Designing a minibinder against a Brassiceae TPR domain protein

A phenylalanine offers its aromatic ring at one end of a mostly helical site on the target, an At2g35280-like TPR domain-containing protein from Brassiceae. A 69-residue minibinder lays two helices across this site. All structures and binding effects here are computed estimates that only experiments could confirm.

Target: MEFLTKHKRLREECLKHGNLEGHYIEGILQFFVEKDKNKGFFDLRQAAIGGYRDGWYLSGLLMLALERFYKGEKYLDKLQWKTNLSVSDHCKARVMKTLSTICGIMNAGYYTAMVNLECLTKCDQKNSSNHICDACYYYKQLKEFVVFAMNQYN

Starting binder: DDEERRRHRRRLIREARELLREVEPALSAAIKSARNSGDDDDDDEIEELREAIVYARLILAVFESQDDD

Computed backbone of the complex, before any changes:
């Protein structure tokens, strides 16, 4: 049996039945492998609207990485991180573990976005490893993503 | 239905593992063939096999974490 036929069928089955995880996975593939940001965001948003929290976290993170700071912040706010950091921290852990299966996700624009968001962040302790507050939350999320992407190296 | 979703999830995991077992050797063979021939058609096949590997690994990363509930 041809491998490409199996791959195509698996991809179709994953999206079938309104599978939120399937939309999330497709969004990741489109964004990072196919390099189609528009299709990537479309599928990530489908997962997020359906209630898949990692979809909100990753969409928000990527909006920040593309210097769409206001929209990225609004997406992350869906996780109600001001009330309880645990939900967004769990999303972060799952997202980073998932993205670790993909090599070479770094883009120079992400580093630029991190530098620019740092300049906009009015918090004296924004670069302290033990500090997180409402003013620096968004910068901390983007910084961790950029550090993660740089450390993949390959 | 929760039971149907769990059954679908387990099937996706199984099929992703089976695909990886098939595609990884095929990728190795395609890379060796490309080095020997220099054929540009091999580059398209290599990219399709790499995408299949990434997709299967994404399924495992996403769905296996849910299975440990």
């Amino acid at each position: 049996m041809e491998f490409l036929t199996k791959h195509k069928r698996l991809r179709e089955e994953c999206l079938k039945h309104g599978n939120l995880e399937g939309h999330y996975i497709e969004g990741i593939l489109q964004f990072f492998v196919e390099k189609d940001k528009n299709k990537g965001f479309f599928d990530l948003r489908q997962a997020a609207i359906g209630g898949y929290r990692d979809g909100w976290y990753l969409s928000g993170l990527l909006m920040l990485a593309l210097e769409r700071f206001y929209k990225g912040e609004k997406y992350l706010d869906k996780l109600q991180w001001k009330t309880n950091l645990s939900v967004s921290d769990h999303c972060k852990a799952r997202v980073m573990k998932t993205l670790s299966t993909i090599c070479g996700i770094m883009n120079a624009g992400y580093y630029t976005a991190m530098v620019n968001l740092e300049c906009l962040t009015k918090c004296d302790q924004k670069n302290s490893s033990n500090h997180i507050c409402d003013a620096c939350y968004y910068y901390k999320q983007l910084k961790e993503f950029v550090v993660f992407a740089m450390n993949q190296y390959n | 239905d929760d039971e149907e979703r769990r059954r679908h999830r387990r099937r996706l995991i199984r099929e992703a593992r089976e695909l990886l077992r098939e595609v990884e050797p095929a990728l190795s063979a395609a890379i060796k063939s490309a080095r020997n021939s220099g054929d540009d058609d091999d580059d398209d096949e290599i990219e399709e096999l790499r995408e299949a590997i990434v997709y299967a690994r994404l399924i495992l990363a996403v769905f296996e974490s849910q299975d440990d509930d």

Each mutant is made from, and compared with, the best design so far, called the incumbent. Residues belong to the binder unless marked as the target's.

Leu12, in helix 1, rests against target Glu13 and Cys14. Glu51, in helix 2, forms a salt bridge with target Arg11, touches target Leu29 and lies near target Glu34. What happens to binding with glutamine in place of both?

Prediction: Binding probably deteriorates, and the starting design stays. Both glutamines only graze the target, so lost packing and the lost salt bridge may each contribute.

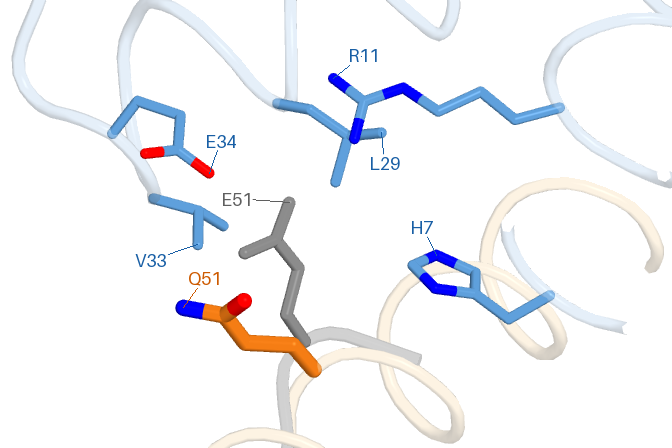
Glutamine (orange) in place of Glu51 (gray), with target residues including Arg11, Leu29 and Glu34 (blue). The close-ups each come from a single predicted structure, whose polar contacts are dashed; some don't hold up in repeat predictions, and the text doesn't count them.

Glu22, in helix 1, pairs with target Lys6. Are lysine in place of Glu22 and aspartate in place of Glu51 likely to make the binder stickier?

Prediction: No, likely less sticky. Lys22 reaches target Phe3 but faces the like charge of target Lys6, while Asp51 no longer meets target Arg11. The broken salt bridges are a plausible cause.

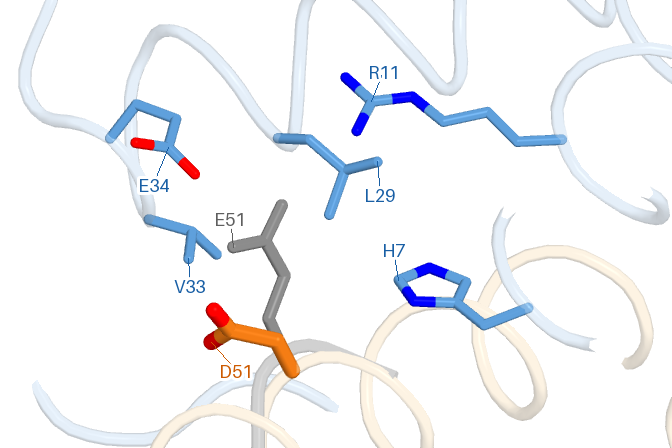
Aspartate in place of Glu51, with target His7, Arg11 and Val33.

In helix 2, Glu48 touches target Leu4, and Val54 skims target Leu29, Val33 and Ile102. How do lysine in place of Glu48 and alanine in place of Val54 look for binding?

Prediction: Promising: binding improves, and this becomes the incumbent. Lys48 lies against target Phe3 and Leu4, and Leu58 gains target Leu29. Lysine's long hydrocarbon stem, the smaller alanine, or both may help the helix settle.

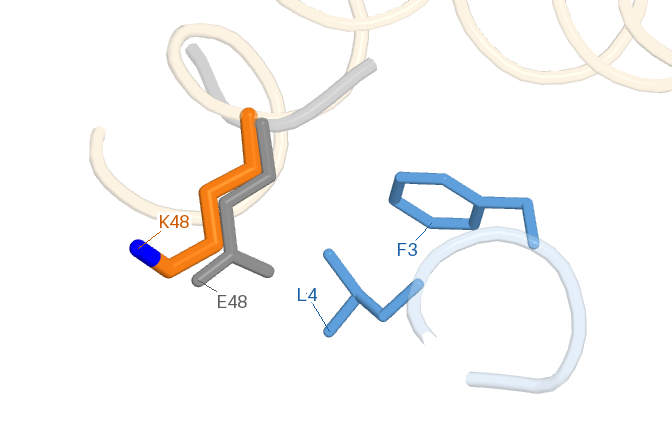
Lysine in place of Glu48, with target Phe3 and Leu4.

Leu12 still meets target Glu13 and Cys14, while Arg17, in helix 1, has no steady contact. Are isoleucine in place of Leu12 and lysine in place of Arg17 good or bad news?

Prediction: Bad news: binding suffers greatly. Ile12 adds target Leu10, but His8 loses its hydrogen bond to the backbone of target Glu13, and Phe63 leaves target Cys14. These small shifts hardly explain so large a drop.

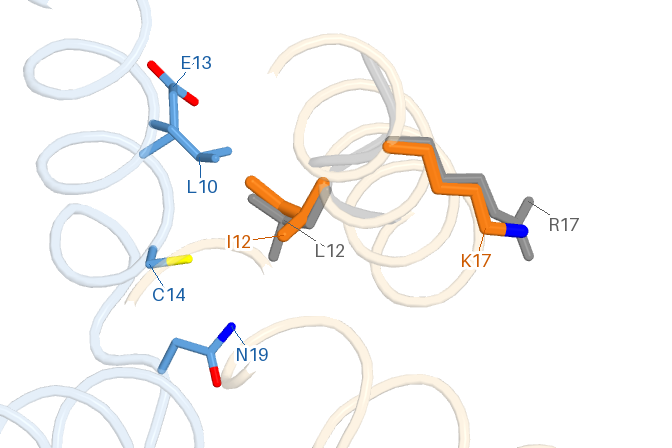
Isoleucine in place of Leu12 and lysine in place of Arg17, with target Leu10, Glu13 and Cys14.

Glu22 pairs with target Lys6, Leu49 touches target Phe3, and Glu4 and Arg57 graze target His17 and Thr101, respectively. Is binding increased, decreased or unchanged with aspartate in place of Glu4, lysine in place of Glu22, glutamine in place of Leu49 and tyrosine in place of Arg57?

Prediction: Sharply decreased, with no reliable bound arrangement. Repulsion from target Lys6 and a polar group beside target Phe3 are possible causes.

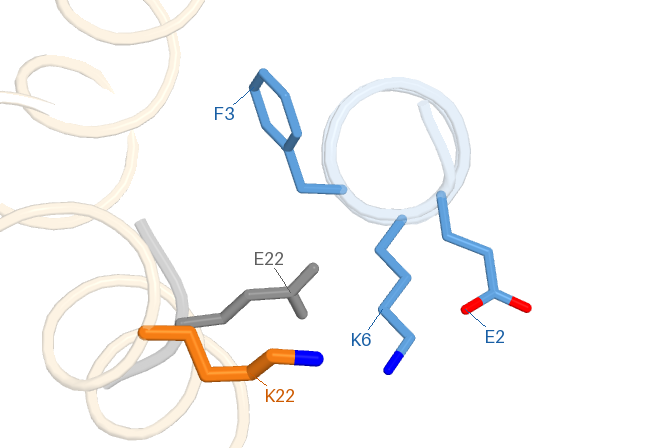
Lysine in place of Glu22, with target Glu2, Phe3 and Lys6.

Arg9, in helix 1, has no steady partner, and Leu49, in helix 2, meets target Phe3. What happens with phenylalanine in place of Arg9 and alanine in place of Leu49?

Prediction: Binding probably deteriorates. Phe9 only brushes the target. Ala49 still touches target Phe3, but Lys48 no longer does, so helix 2 may cover that ring less well.

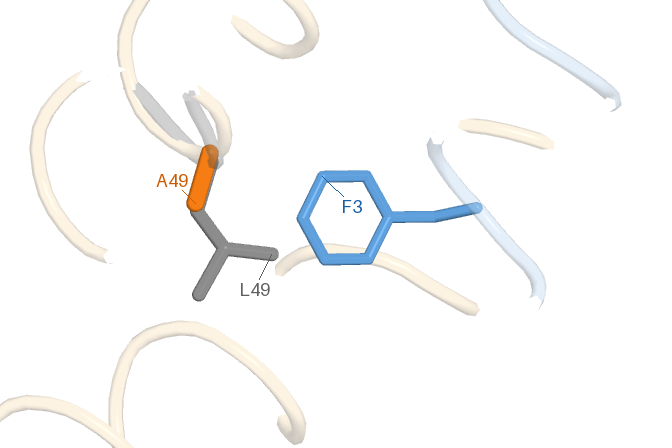
Alanine in place of Leu49, with target Phe3.

Val23, in helix 1, touches target Phe3. Leu58, in helix 2, sits among target Ile25, Ile28, Leu29 and Ile102. Are alanine in place of Val23 and isoleucine in place of Leu58 likely to make the binder stickier?

Prediction: No, likely less sticky. Ala23 nearly loses its contact. Ile58 keeps the same neighbors, but Lys48, Phe63 and Gln66 lose packing, perhaps because branching near the backbone shifts helix 2.

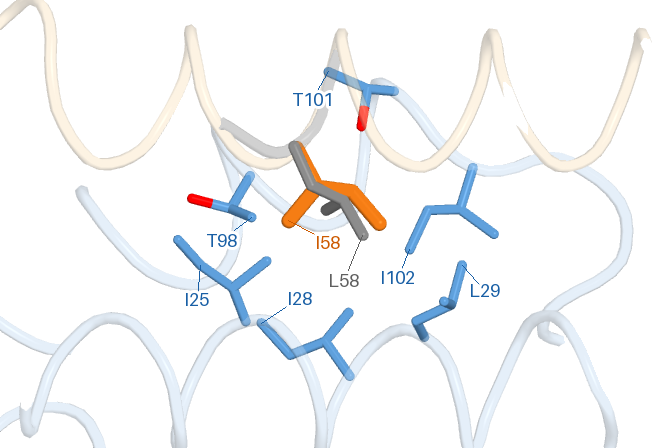
Isoleucine in place of Leu58, with target Ile25, Ile28, Leu29 and Ile102.

Tyr55, in helix 2, spans target His7, Leu10, Arg11, Ile25 and Leu29. Leu12 meets target Glu13 and Cys14, Glu15 grazes target Leu10, and Leu19 covers target Phe3 and His7. How do tryptophan in place of Leu12, methionine in place of Glu15, aspartate in place of Leu19 and glutamine in place of Tyr55 look?

Prediction: Very poor; binding deteriorates steeply. Met15 leans on target Leu10 and Asp19 hydrogen-bonds to target His7, but Trp12 keeps only target Cys14 and Gln55 only target Leu29. Lost central packing probably outweighs the gains.

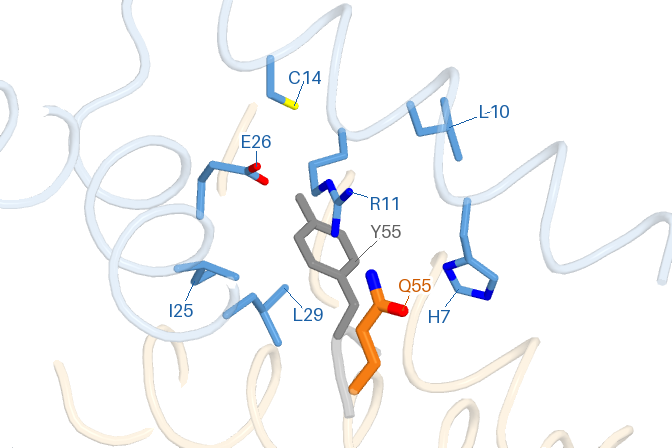
Glutamine in place of Tyr55, with target His7, Leu10, Arg11, Ile25 and Leu29.

Leu12 and Leu19 pack as before, while Ala16 skims target Leu10 and Glu45 skims target Met1 and Phe3. Are glutamine in place of Leu12, lysine in place of Ala16, isoleucine in place of Leu19 and arginine in place of Glu45 good or bad news?

Prediction: Bad news: binding suffers severely, and no convincing complex emerges. Glutamine and a long, charged lysine may suit the nonpolar surface around target Leu10 poorly.

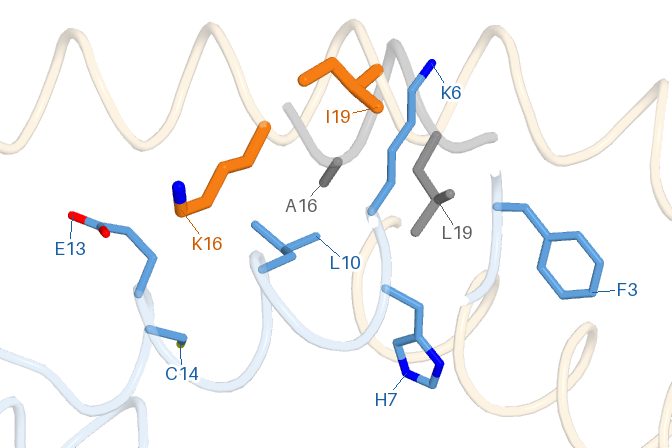
Isoleucine in place of Leu19 and lysine in place of Ala16, laid onto the incumbent's pose, with target Phe3, His7 and Leu10.

Lys48 lies on target Phe3 and Leu4, and Phe63, late in helix 2, on target Cys14, Glu21 and Ile25. Is binding increased, decreased or unchanged with methionine in place of Lys48 and asparagine in place of Phe63?

Prediction: Greatly decreased, and the binder cannot be placed with confidence. A small, polar asparagine probably cannot fill the ring's space, though neither edit is tested alone.

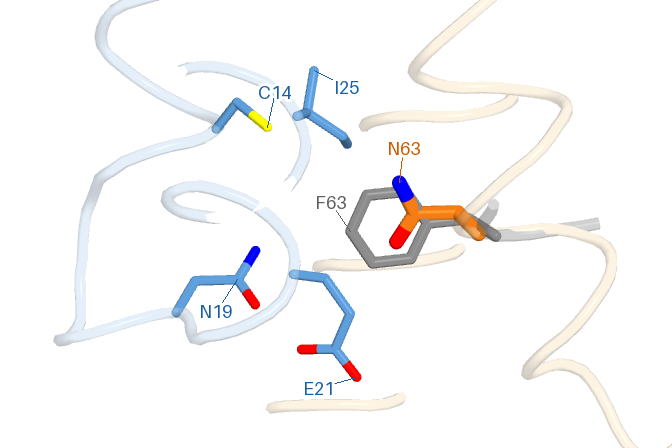
Asparagine in place of Phe63, with target Cys14, Glu21 and Ile25.

In the incumbent, Glu51 lacks its original salt bridge but remains near the like charge of target Glu34. Glu47, in helix 2, and loop residues Asp39 and Asp69 have no steady contacts. What happens with threonine in place of Asp39, arginine in place of Glu47, valine in place of Glu51 and glutamine in place of Asp69?

Prediction: Binding probably improves, and all four edits carry forward. Arg47 forms a salt bridge with target Glu34, Val51 nestles against target Leu29 and Glu34, and Ala54 meets target Val33. Trading repulsion for attraction and packing is the likely benefit.

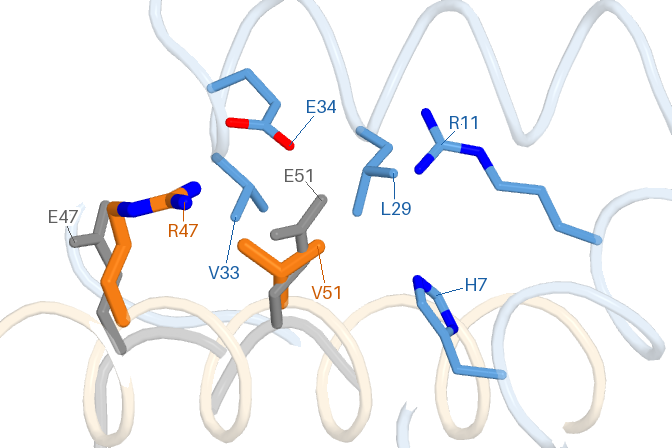
Valine in place of Glu51 and arginine in place of Glu47, with target Leu29, Val33 and Glu34.

Arg5 brushes target Asn19 and Glu21, Leu49 touches target Phe3, Val51 meets target Leu29 and Glu34, and Leu58 fills its nonpolar pocket. Are glutamine in place of both Arg5 and Leu58, methionine in place of Leu49 and tyrosine in place of Val51 likely to make the binder stickier?

Prediction: No, likely less sticky. Tyr51 hydrogen-bonds to target Gln30, and Gln58 to target Thr98 and Thr101, but Gln58 loses target Ile28 and Ile102. The new bonds may not repay burying a polar group.

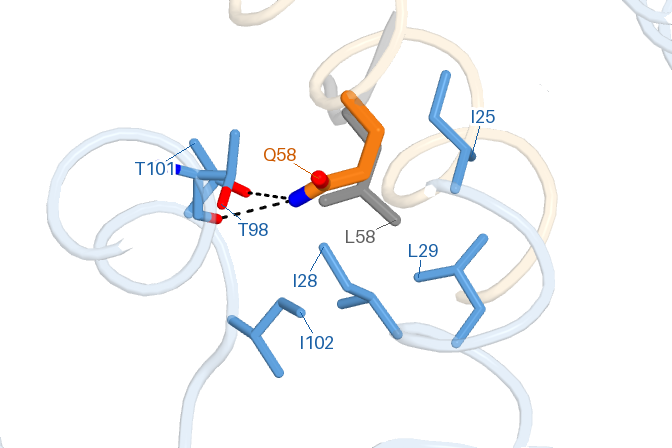
Glutamine in place of Leu58, with target Ile28, Thr98, Thr101 and Ile102.

Arg5 sits at the rim, early in helix 1, and Leu58 among target Ile25, Ile28, Leu29 and Ile102. How do proline in place of Arg5 and arginine in place of Leu58 look?

Prediction: Very poor; binding falls sharply, leaving no dependable pose. A charge in that oily pocket is probably costly, and proline may also disturb the helix.

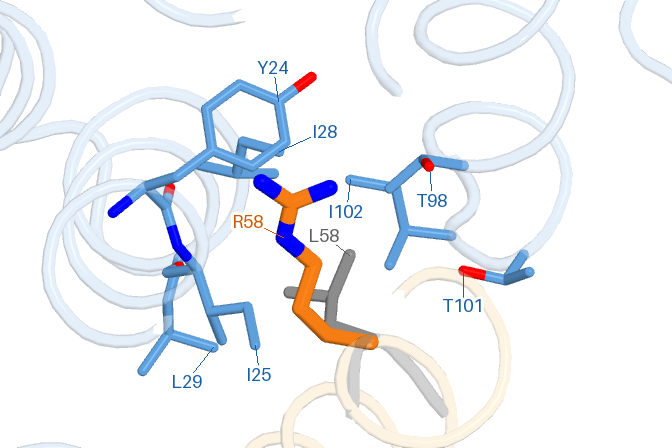
Arginine in place of Leu58, laid onto the incumbent's pose, with target Ile25, Ile28, Leu29 and Ile102.

Val23 touches target Phe3, and Ile59, in helix 2, touches target Leu10 and Cys14. Are serine in place of Val23 and valine in place of Ile59 good or bad news?

Prediction: Good news: binding rises, giving a new incumbent. Both smaller residues merely graze the target, and Glu22 shifts its packing from target Phe3 to target Lys6. The contacts do not explain the gain.

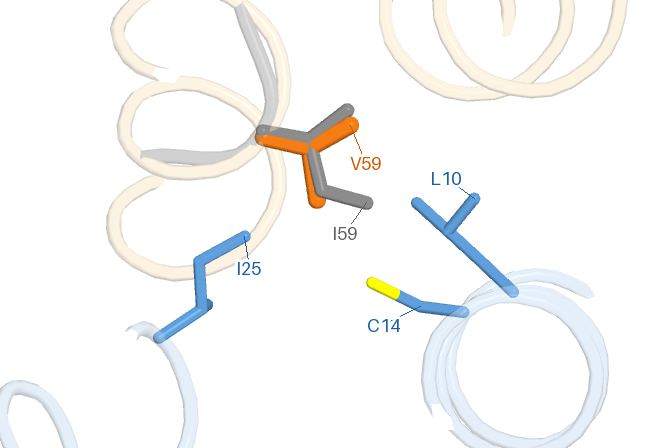
Valine in place of Ile59, with target Leu10, Cys14 and Ile25.

Arg9 remains without a partner, and Leu12 rests on target Glu13 and Cys14. Is binding increased, decreased or unchanged with phenylalanine in place of Arg9 and isoleucine in place of Leu12?

Prediction: Essentially unchanged, so the incumbent stays. Ile12 keeps both contacts and Phe9 reaches target Gly18, while Gln66 loses its hydrogen bond to target Glu21. The earlier drop with Ile12 may therefore reflect its companion edit or the older background.

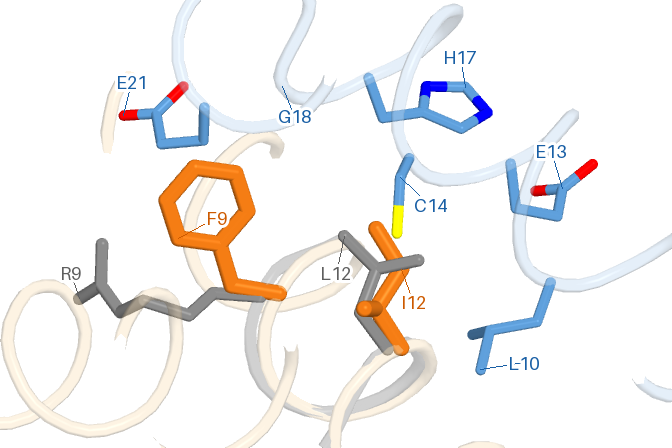
Isoleucine in place of Leu12 and phenylalanine in place of Arg9, with target Glu13, Cys14 and Gly18.

Leu12 packs as before, Ala16 skims target Leu10, Arg47 now only grazes target Glu34, and Gln66 hydrogen-bonds to target Glu21. What happens with phenylalanine in place of Leu12, serine in place of Ala16, glutamine in place of Arg47 and glutamate in place of Gln66?

Prediction: Binding probably stays level, and the edits are dropped. Phe12 adds target Leu10, His17 and Gly18, but Glu66 faces the like charge of target Glu21. These effects may cancel.

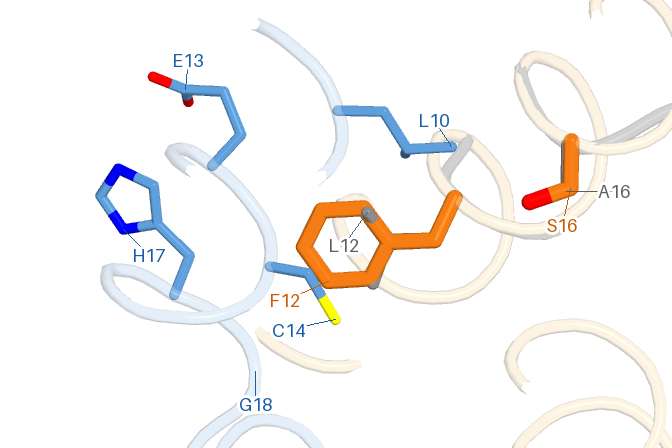
Phenylalanine in place of Leu12 and serine in place of Ala16, with target Leu10, Cys14 and His17.

Neither Arg9 nor Ala30, both in helix 1, steadily touches the target. Is phenylalanine in place of each likely to make the binder stickier?

Prediction: No, likely less sticky. Phe9 reaches target Gly18 and Phe30 target Met1, while Leu19 slides off target Phe3. Since Phe9 is tolerated alongside Ile12, Phe30 may be what displaces the helix.

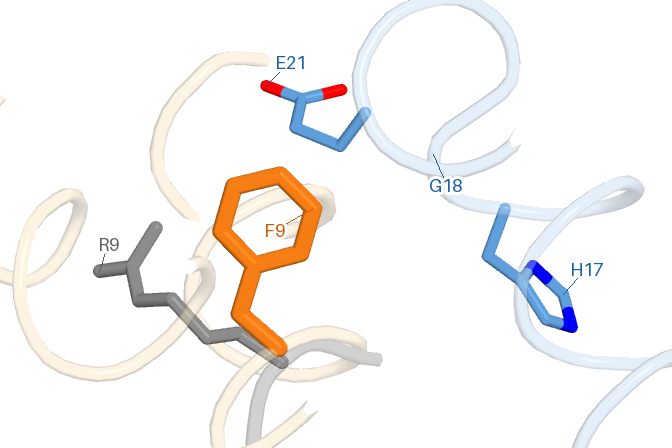
Phenylalanine in place of Arg9, with target His17, Gly18 and Glu21.

Leu19 covers target Phe3 and His7, and Glu45 brushes target Phe3. How do isoleucine in place of Leu19 and aspartate in place of Glu45 look?

Prediction: Unremarkable, with binding about unchanged and the incumbent kept. Asp45 has no steady contact, and Ile19 moves to target Lys6 and Leu10, apparently an even trade.

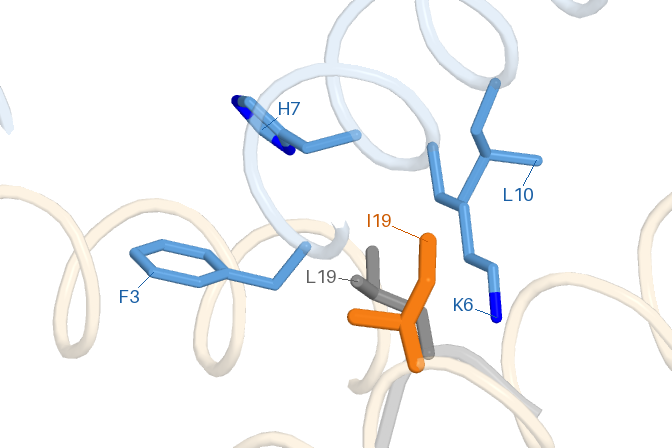
Isoleucine in place of Leu19, with target Phe3, Lys6, His7 and Leu10.

Glu15 grazes target Leu10 and Glu13, Glu22 pairs with target Lys6, Lys48 covers target Phe3 and Leu4, and Phe63 meets target Cys14, Glu21 and Ile25. Are aspartate in place of Glu15, valine in place of Glu22, glutamine in place of Lys48 and tyrosine in place of Phe63 good or bad news?

Prediction: Neutral news, and the incumbent stays. Gln48 and Tyr63 preserve the old contacts, Tyr63 hydrogen-bonds to target Asn19, and Val22 touches target Glu2, Phe3 and Lys6. These gains may offset lost salt bridges to target Lys6 and Glu13.

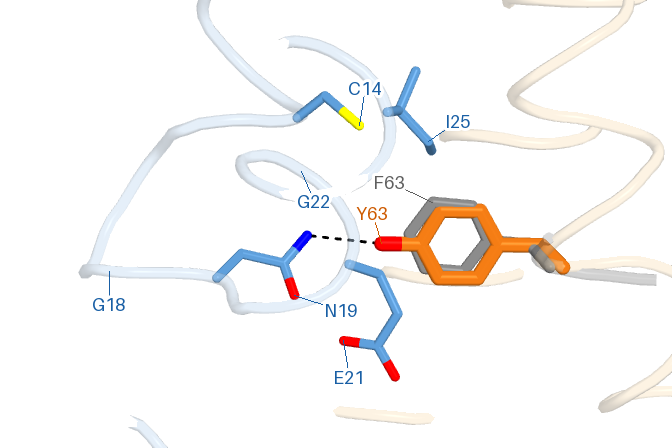
Tyrosine in place of Phe63, with target Cys14, Asn19, Glu21 and Ile25.

The best design overall carries Ser23, Thr39, Arg47, Lys48, Val51, Ala54, Val59 and Gln69. It is predicted to bind far better than the start, with a confidently modelled interface.

Final binder: DDEERRRHRRRLIREARELLRESEPALSAAIKSARNSGTDDDDDEIRKLRVAIAYARLVLAVFESQDDQ

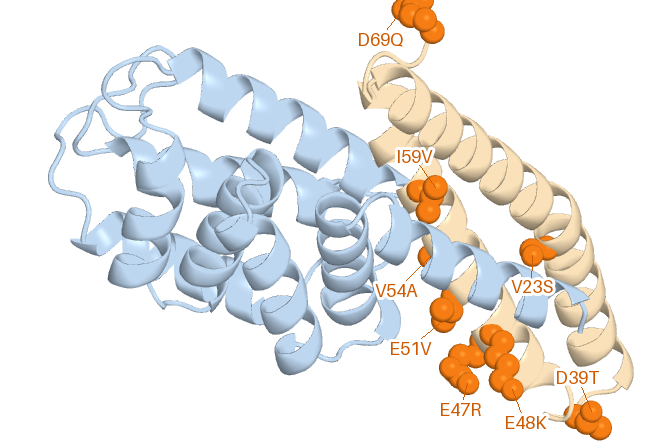
The final complex, with the target pale blue, the binder pale orange and side chains that differ from the start as orange spheres.

The predictions favor a nonpolar core on helix 2: Tyr55 across target His7, Leu10 and Ile25, Leu58 among target Ile25, Ile28, Leu29 and Ile102, and an aromatic ring at position 63. They also favor hydrophobic residues at binder positions 12 and 19, with Leu49 and a long side chain at 48 covering target Phe3. Compact residues suit positions 51, 54 and 59, and position 22 accepts glutamate or valine beside target Lys6.

The predictions disfavor polar or charged replacements in the core, even those that add hydrogen bonds, as well as like charges facing target Lys6 or Glu34. Extra rings at the rim bring no predicted gain. Because every mutant combines edits, each preference remains an inference.